Client: The target is dephospho-CoA kinase: MPKKIKDKIIIGLVGEMVSGKDTVADYLAKKYKSKTISFSQPLRDILDRLYLPQTRINMATLGTLLRAKFGQDLLAKTIIEGIKDSKNKIICLPNIRLESDMTELKKFKNFILISIETDQKIRYQRITKRLQNKDDKNKTWAQFLKDSKLATETKIKKISQKAQYSINNNTNYPDLYSQVDSIMKEILKNTKV

The starting minibinder is: SNEGIVEFLKEQGVTDDQIFDFYMLLLEDAEDEISDADSYEDADEKLKEFKSTLSQMLKYFFG

The predicted pose of the binder on its target:
Amino acid sequence: MPKKIKDKIIIGLVGEMVSGKDTVADYLAKKYKSKTISFSQPLRDILDRLYLPQTRINMATLGTLLRAKFGQDLLAKTIIEGIKDSKNKIICLPNIRLESDMTELKKFKNFILISIETDQKIRYQRITKRLQNKDDKNKTWAQFLKDSKLATETKIKKISQKAQYSINNNTNYPDLYSQVDSIMKEILKNTKV
Amino acid sequence: SNEGIVEFLKEQGVTDDQIFDFYMLLLEDAEDEISDADSYEDADEKLKEFKSTLSQMLKYFFG
């Protein structure tokens, strides 16, 4: 039996690339039994129904066309219907990117936006560590900052400024998880009223 | 190519704000693939794709 939206807790995550959004979403799912719902899921479902591959380009192109034709809030409204069908009481939306998506979600008092902040230097170190840095001396910190600065001066920063809570992912997993637990304790206390 | 798709999107009336969102979606997905890479060679290829996409975006908006 689907539950009504007002009986749920809807947590949106916003953050720059390599900020750790997936790590927080995974922790919420494991400890708080949240259901992660992605804005890409309707696009994946459409591509699957059409027997088309779920490539980055296909999803971005389809999403952009659908929003251009049917409204910038199309996917947010679709996600809201999917939330009603979920059995989980806690829903995590891990990639809030667009203000139009925020506008629809903000209509619900039980929508809570959390920003995940990570210093650019640390984000660069994490991405290069994953690559094992065999060509590291040919990369420069300055080039990474230049390349990422355009992306970080974007709508993501504007959306992050609207977040009710902020967490810092500059250190380690225990510290990150402790911050998440503190926020969740407050959220769960407040929603029983 | 991404540039050819962007030209098509503009023909459909997609705005520069929406083209920015298109590129951001591509970069986000590329970041996820780097995060999930199984080898140095796989990760290096995906990082090159990320940089290429970012370069195309910068060229589109800033020349």

Consultant: Every structure and change in binding discussed here is a prediction, not a measurement.

Client: What does mutating the binder's phenylalanine 22 to leucine, alanine 30 to lysine and phenylalanine 50 to isoleucine do to affinity?

Consultant: It lowers predicted affinity, so the starting design remains the parent. There, Phe22 rests on target Ile57, Ala60 and Thr61, Ala30 on target Arg56, and Phe50 on target Met17. The mutant cannot be placed reliably, so lost packing and lysine–arginine repulsion are only possibilities.

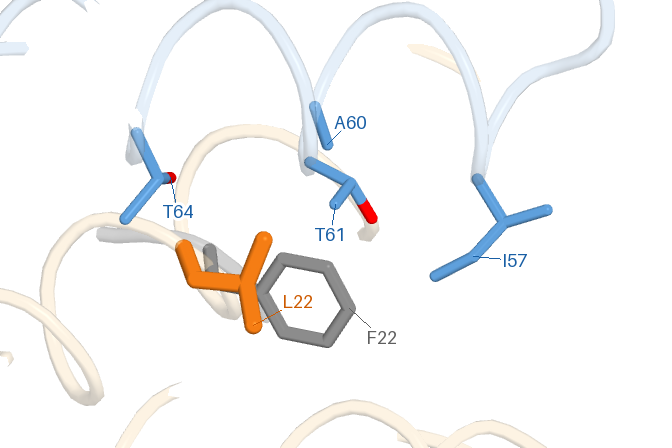
Phenylalanine 22 to leucine, with the old side chain gray, the new one orange, and target Ile57, Ala60, Thr61 and Thr64 blue. Only one of the repeated predictions is pictured each time, with dashes for its possible hydrogen bonds; a bond that most other predictions lack is treated as absent in the text.

Client: Does leucine 27 to isoleucine compromise recognition of the target?

Consultant: No, predicted recognition is essentially unaffected, and the parent stays. Leucine grazes target Met17, while isoleucine grazes target Ala151 and Thr152, suggesting that neither contributes much.

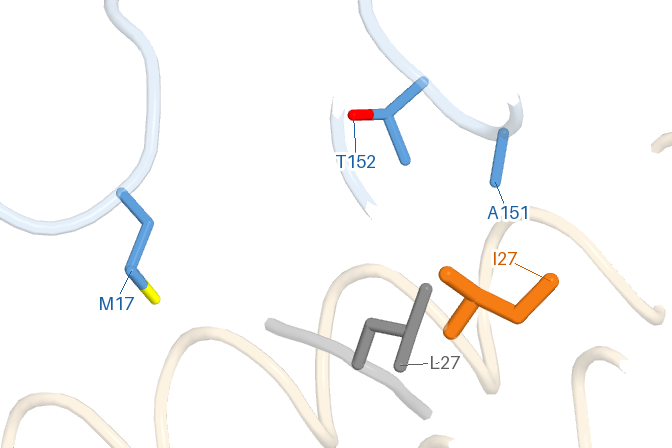
Leucine 27 to isoleucine, near target Met17, Ala151 and Thr152.

Client: Comment on whether phenylalanine 22 to serine, leucine 26 to tryptophan and lysine 51 to tryptophan favour or disfavour binding.

Consultant: They strongly disfavour predicted binding. The parent's Phe22 and Leu26 share a patch around target Ile57 and Ala60, while Lys51 has no lasting contact. No dependable arrangement emerges for the mutant, but serine may leave that patch bare while Trp26 crowds it.

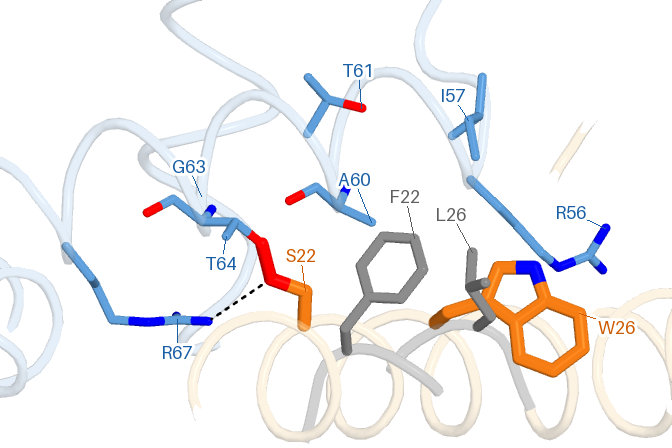
Leucine 26 to tryptophan and phenylalanine 22 to serine, near target Arg56, Ile57, Ala60 and Thr61.

Client: With phenylalanine 22 to valine, leucine 25 to glutamate and glutamate 28 to aspartate, is binding tighter or looser than the parent's?

Consultant: Far looser, as modelled. The mutant's placement is uncertain. It may lose nonpolar cover over target Ala60, and the shorter aspartate may miss Glu28's partners, target Asn95 and Arg97.

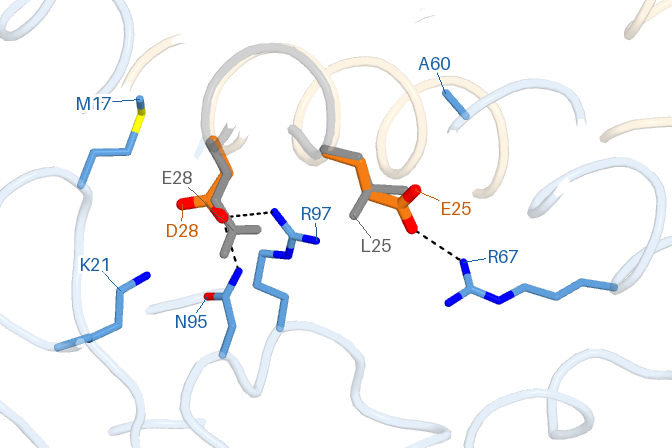
Glutamate 28 to aspartate and leucine 25 to glutamate, near target Ala60, Asn95 and Arg97.

Client: What do glutamate 33 to lysine and tyrosine 40 to leucine do to affinity?

Consultant: They lower computed affinity. The parent's Glu33 forms a salt bridge with target Arg56, and Tyr40 touches target Gln132. Charge reversal could hurt, though the mutant has no trustworthy structure to show it.

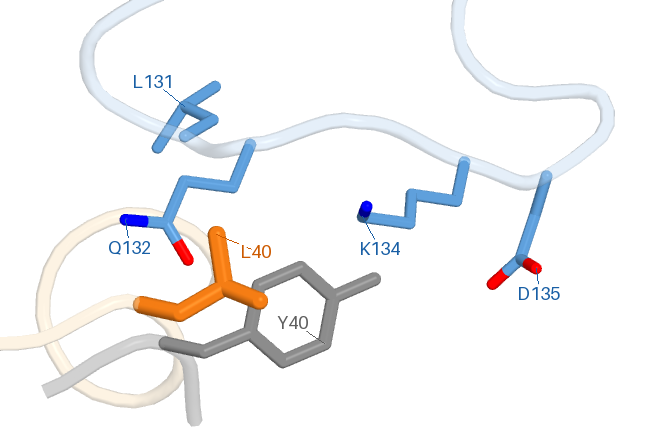
Tyrosine 40 to leucine, near target Leu131 and Gln132.

Client: Do methionine 24 to isoleucine, serine 35 to alanine and leucine 47 to tyrosine compromise recognition?

Consultant: No, predicted recognition improves, and this mutant becomes the parent. The binder shifts, and position 47 leaves target Leu131 to lie against target Thr140 and Phe144 and hydrogen-bond to Asp147. Ile24 reaches target Lys155, where methionine had no regular partner. Ala35 touches target Met17 and, like serine, bonds to target Arg130, here through its backbone. No single mutation can take the credit.

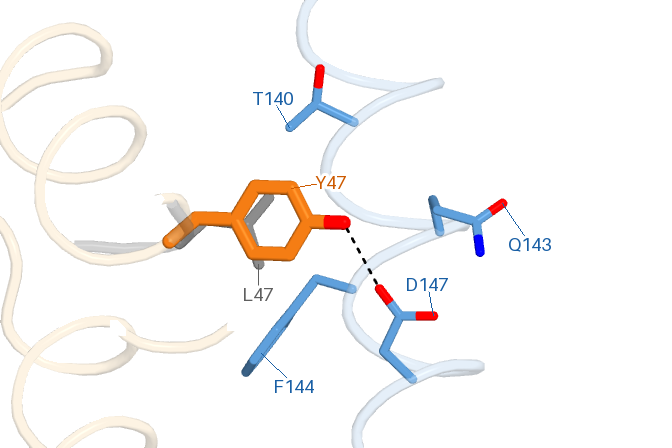
Leucine 47 to tyrosine, with the old binder laid onto the new pose, near target Thr140, Phe144 and Asp147.

Client: Does alanine 37 to glutamate favour or disfavour binding?

Consultant: It disfavours predicted binding. This loop alanine brushes target Arg130 and Leu131, whereas glutamate finds no stable partner. Binder Tyr40 and Ala43 also lose target Trp141, so the cost may lie in disturbed packing nearby.

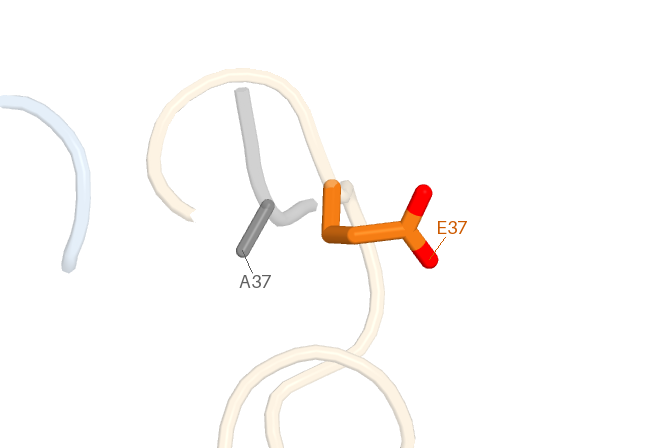
Alanine 37 to glutamate, with no target residue close enough to draw.

Client: Is binding tighter or looser with phenylalanine 22 to tyrosine and tyrosine 47 to glycine?

Consultant: It is predicted to be much looser. Tyr22 keeps phenylalanine's contacts with target Ala60, Thr61 and Thr64, but Gly47 gives up target Thr140, Phe144 and Asp147. Glycine, which also tends to weaken helices, is the likelier cause, though it is not isolated.

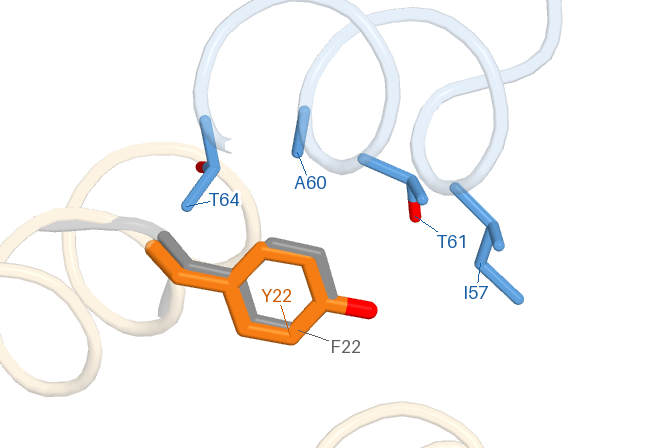
Phenylalanine 22 to tyrosine, near target Ala60, Thr61 and Thr64.

Client: What do aspartate 21 to isoleucine, glutamate 28 to leucine and tyrosine 40 to glutamate do to affinity?

Consultant: They lower predicted affinity sharply. Position 21 still touches target Leu98, and Leu28 trades a salt bridge for wider packing. Glu40 bonds to target Asn133 but loses tyrosine's contacts with target Leu131 and Trp141, a plausible cost.

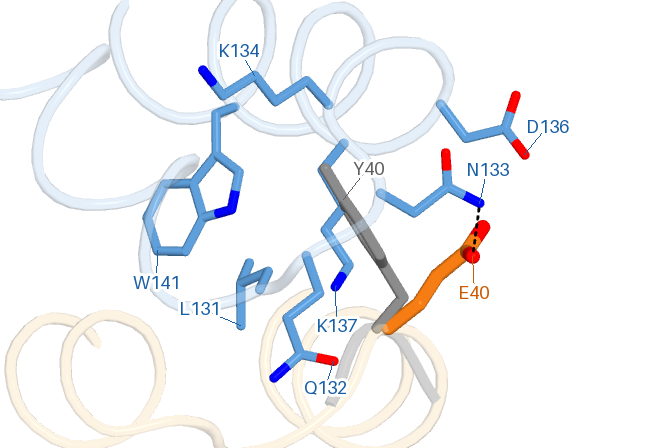
Tyrosine 40 to glutamate, near target Leu131, Asn133, Lys137 and Trp141.

Client: Do phenylalanine 20 to tyrosine and glutamate 28 to leucine compromise recognition?

Consultant: No, modelled recognition improves, and both carry forward. Leu28 gives up the salt bridge to target Arg97 but still lies against it, adding target Thr152 and Ile156, which plausibly suit a nonpolar side chain. Tyr20 skims target Ala151 and Lys155, where phenylalanine had no consistent contact. The previous mutant's drop therefore probably involves its other mutations.

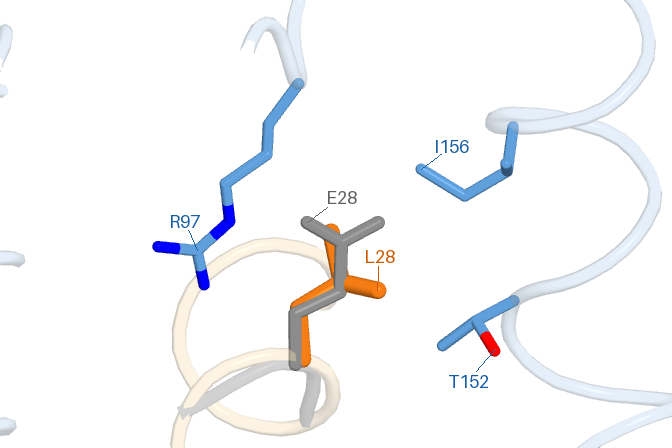
Glutamate 28 to leucine, near target Arg97, Thr152 and Ile156.

Client: Comment on whether glutamate 33 to arginine favours or disfavours binding.

Consultant: It disfavours computed binding. The packing and salt bridge with target Arg56 disappear. As with lysine earlier, a positive charge seems unsuited to facing that arginine.

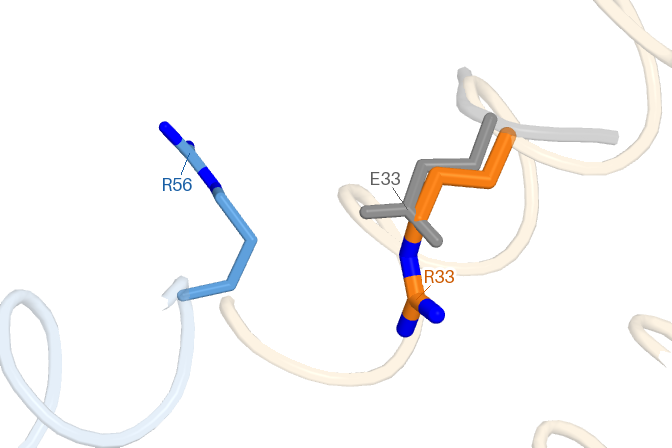
Glutamate 33 to arginine, near target Arg56.

Client: Is binding tighter or looser with alanine 35 to serine and phenylalanine 50 to tyrosine?

Consultant: Neither; predicted binding is about the same, so the parent stays. Position 35 bonds to target Arg130 through its backbone, which either residue supplies. Tyr50 keeps target Phe144 and loses Asp147 without evident cost.

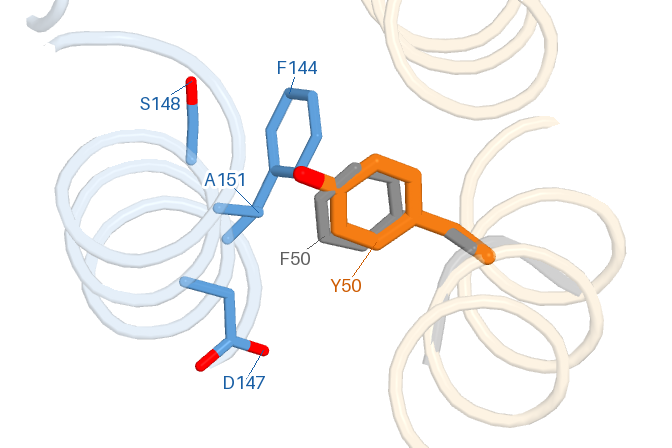
Phenylalanine 50 to tyrosine, near target Phe144 and Asp147.

Client: What does tyrosine 47 to isoleucine do to affinity?

Consultant: Nothing meaningful; predicted affinity holds steady, and tyrosine stays. Isoleucine loses the hydrogen bond to target Asp147 but keeps target Thr140 and Phe144 and adds Trp141. Packing here seems to matter more than that bond.

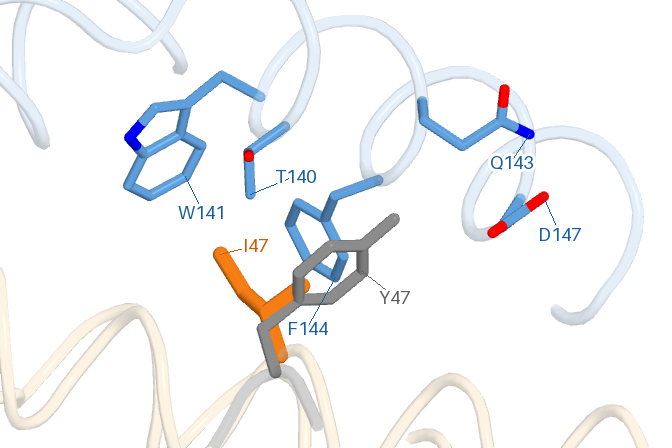
Tyrosine 47 to isoleucine, near target Thr140, Trp141, Phe144 and Asp147.

Client: Does alanine 30 to leucine compromise recognition?

Consultant: No, predicted recognition improves, making this mutant the parent. Alanine scarcely reaches target Arg56, whereas leucine settles against it, probably along the nonpolar stretch of the arginine side chain.

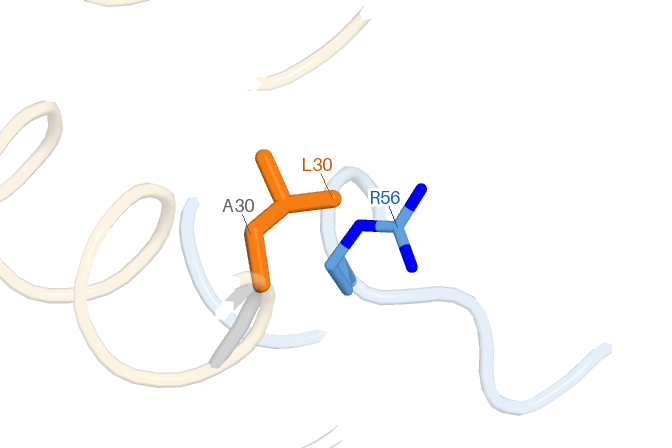
Alanine 30 to leucine, near target Arg56.

Client: Do isoleucine 24 to valine and glutamate 31 to isoleucine favour or disfavour binding?

Consultant: They disfavour modelled binding. Val24 still touches target Lys155. Ile31 keeps glutamate's packing partners but cannot form its hydrogen bonds to target Ser148 and Thr152, which may explain the decline.

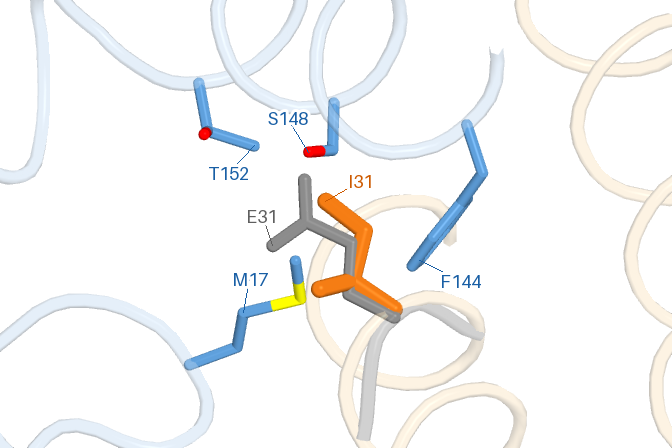
Glutamate 31 to isoleucine, near target Met17, Phe144, Ser148 and Thr152.

Client: Is binding tighter or looser with glutamine 18 to tyrosine, leucine 26 to aspartate and leucine 30 to tryptophan?

Consultant: Far looser, by prediction. The parent's Gln18 bonds to target Gln72, Leu26 covers target Ile57 and Ala60, and both leucines touch target Arg56. With the mutant's position unresolved, buried charge and crowding remain guesses.

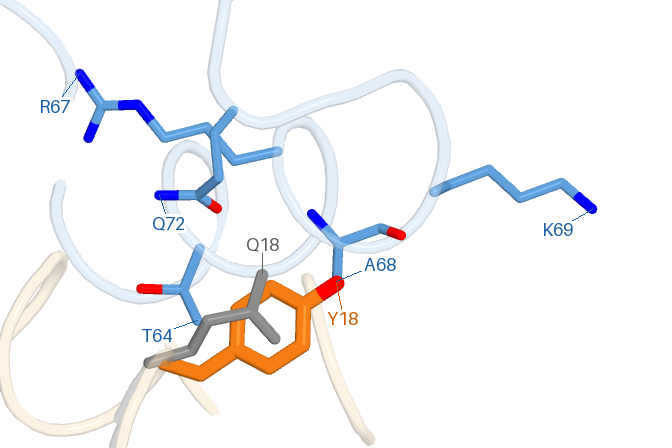
Glutamine 18 to tyrosine, with the mutant laid onto the parent's pose, near target Ala68 and Gln72.

Client: What do glutamate 31 to phenylalanine, glutamate 33 to asparagine and isoleucine 34 to methionine do to affinity?

Consultant: They greatly lower expected affinity. Phe31 packs widely but loses the hydrogen bonds to target Ser148 and Thr152, and Asn33 loses the salt bridge to target Arg56. Met34 retains target Trp141 and Phe144, so the polar losses look more responsible.

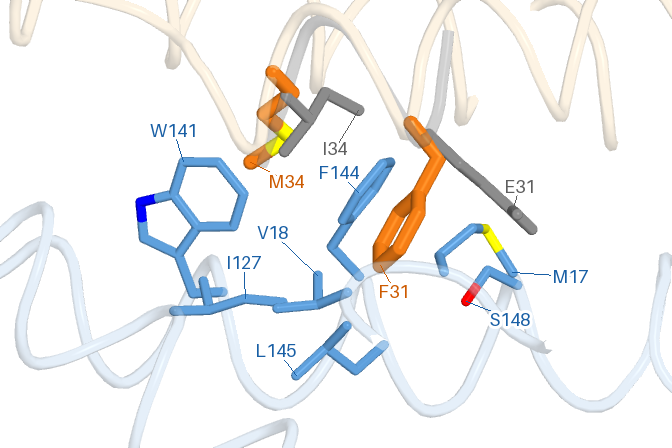
Glutamate 31 to phenylalanine and isoleucine 34 to methionine, near target Met17, Trp141, Phe144 and Ser148.

Client: Which design ranks best overall?

Consultant: The current parent, predicted to bind far better than the start. It carries Tyr20, Ile24, Leu28, Leu30, Ala35 and Tyr47: SNEGIVEFLKEQGVTDDQIYDFYILLLLDLEDEIADADSYEDADEKYKEFKSTLSQMLKYFFG

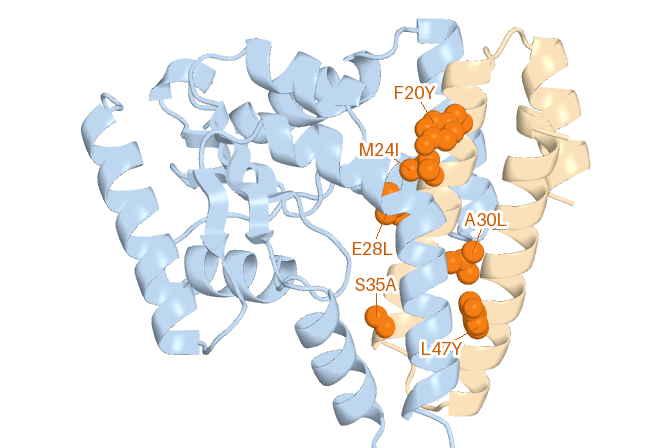
The whole final complex, with the target pale blue, the binder pale orange, and side chains that differ from the start as orange spheres.

Client: What does this target want from a binder?

Consultant: The predictions favour a largely nonpolar face on the binder's second helix: Phe22 and Leu26 around target Ala60, Leu25 and Leu28 beside target Arg97, Leu30 against target Arg56, and Ile34 on target Trp141 and Phe144. On the third helix, position 47 appears to need bulk against target Phe144, with tyrosine or isoleucine serving about equally.

They also favour Glu31 bonding to target Ser148 and Thr152, and Glu33 pairing with target Arg56. Alanine or serine suits position 35, whose backbone meets target Arg130.

They disfavour positive charge at binder position 33 and glutamate at 37. Less certainly, since these mutations come in groups, they argue against shrinking 22, glycine at 47, acids at 25, 26 or 40, and nonpolar residues at 31.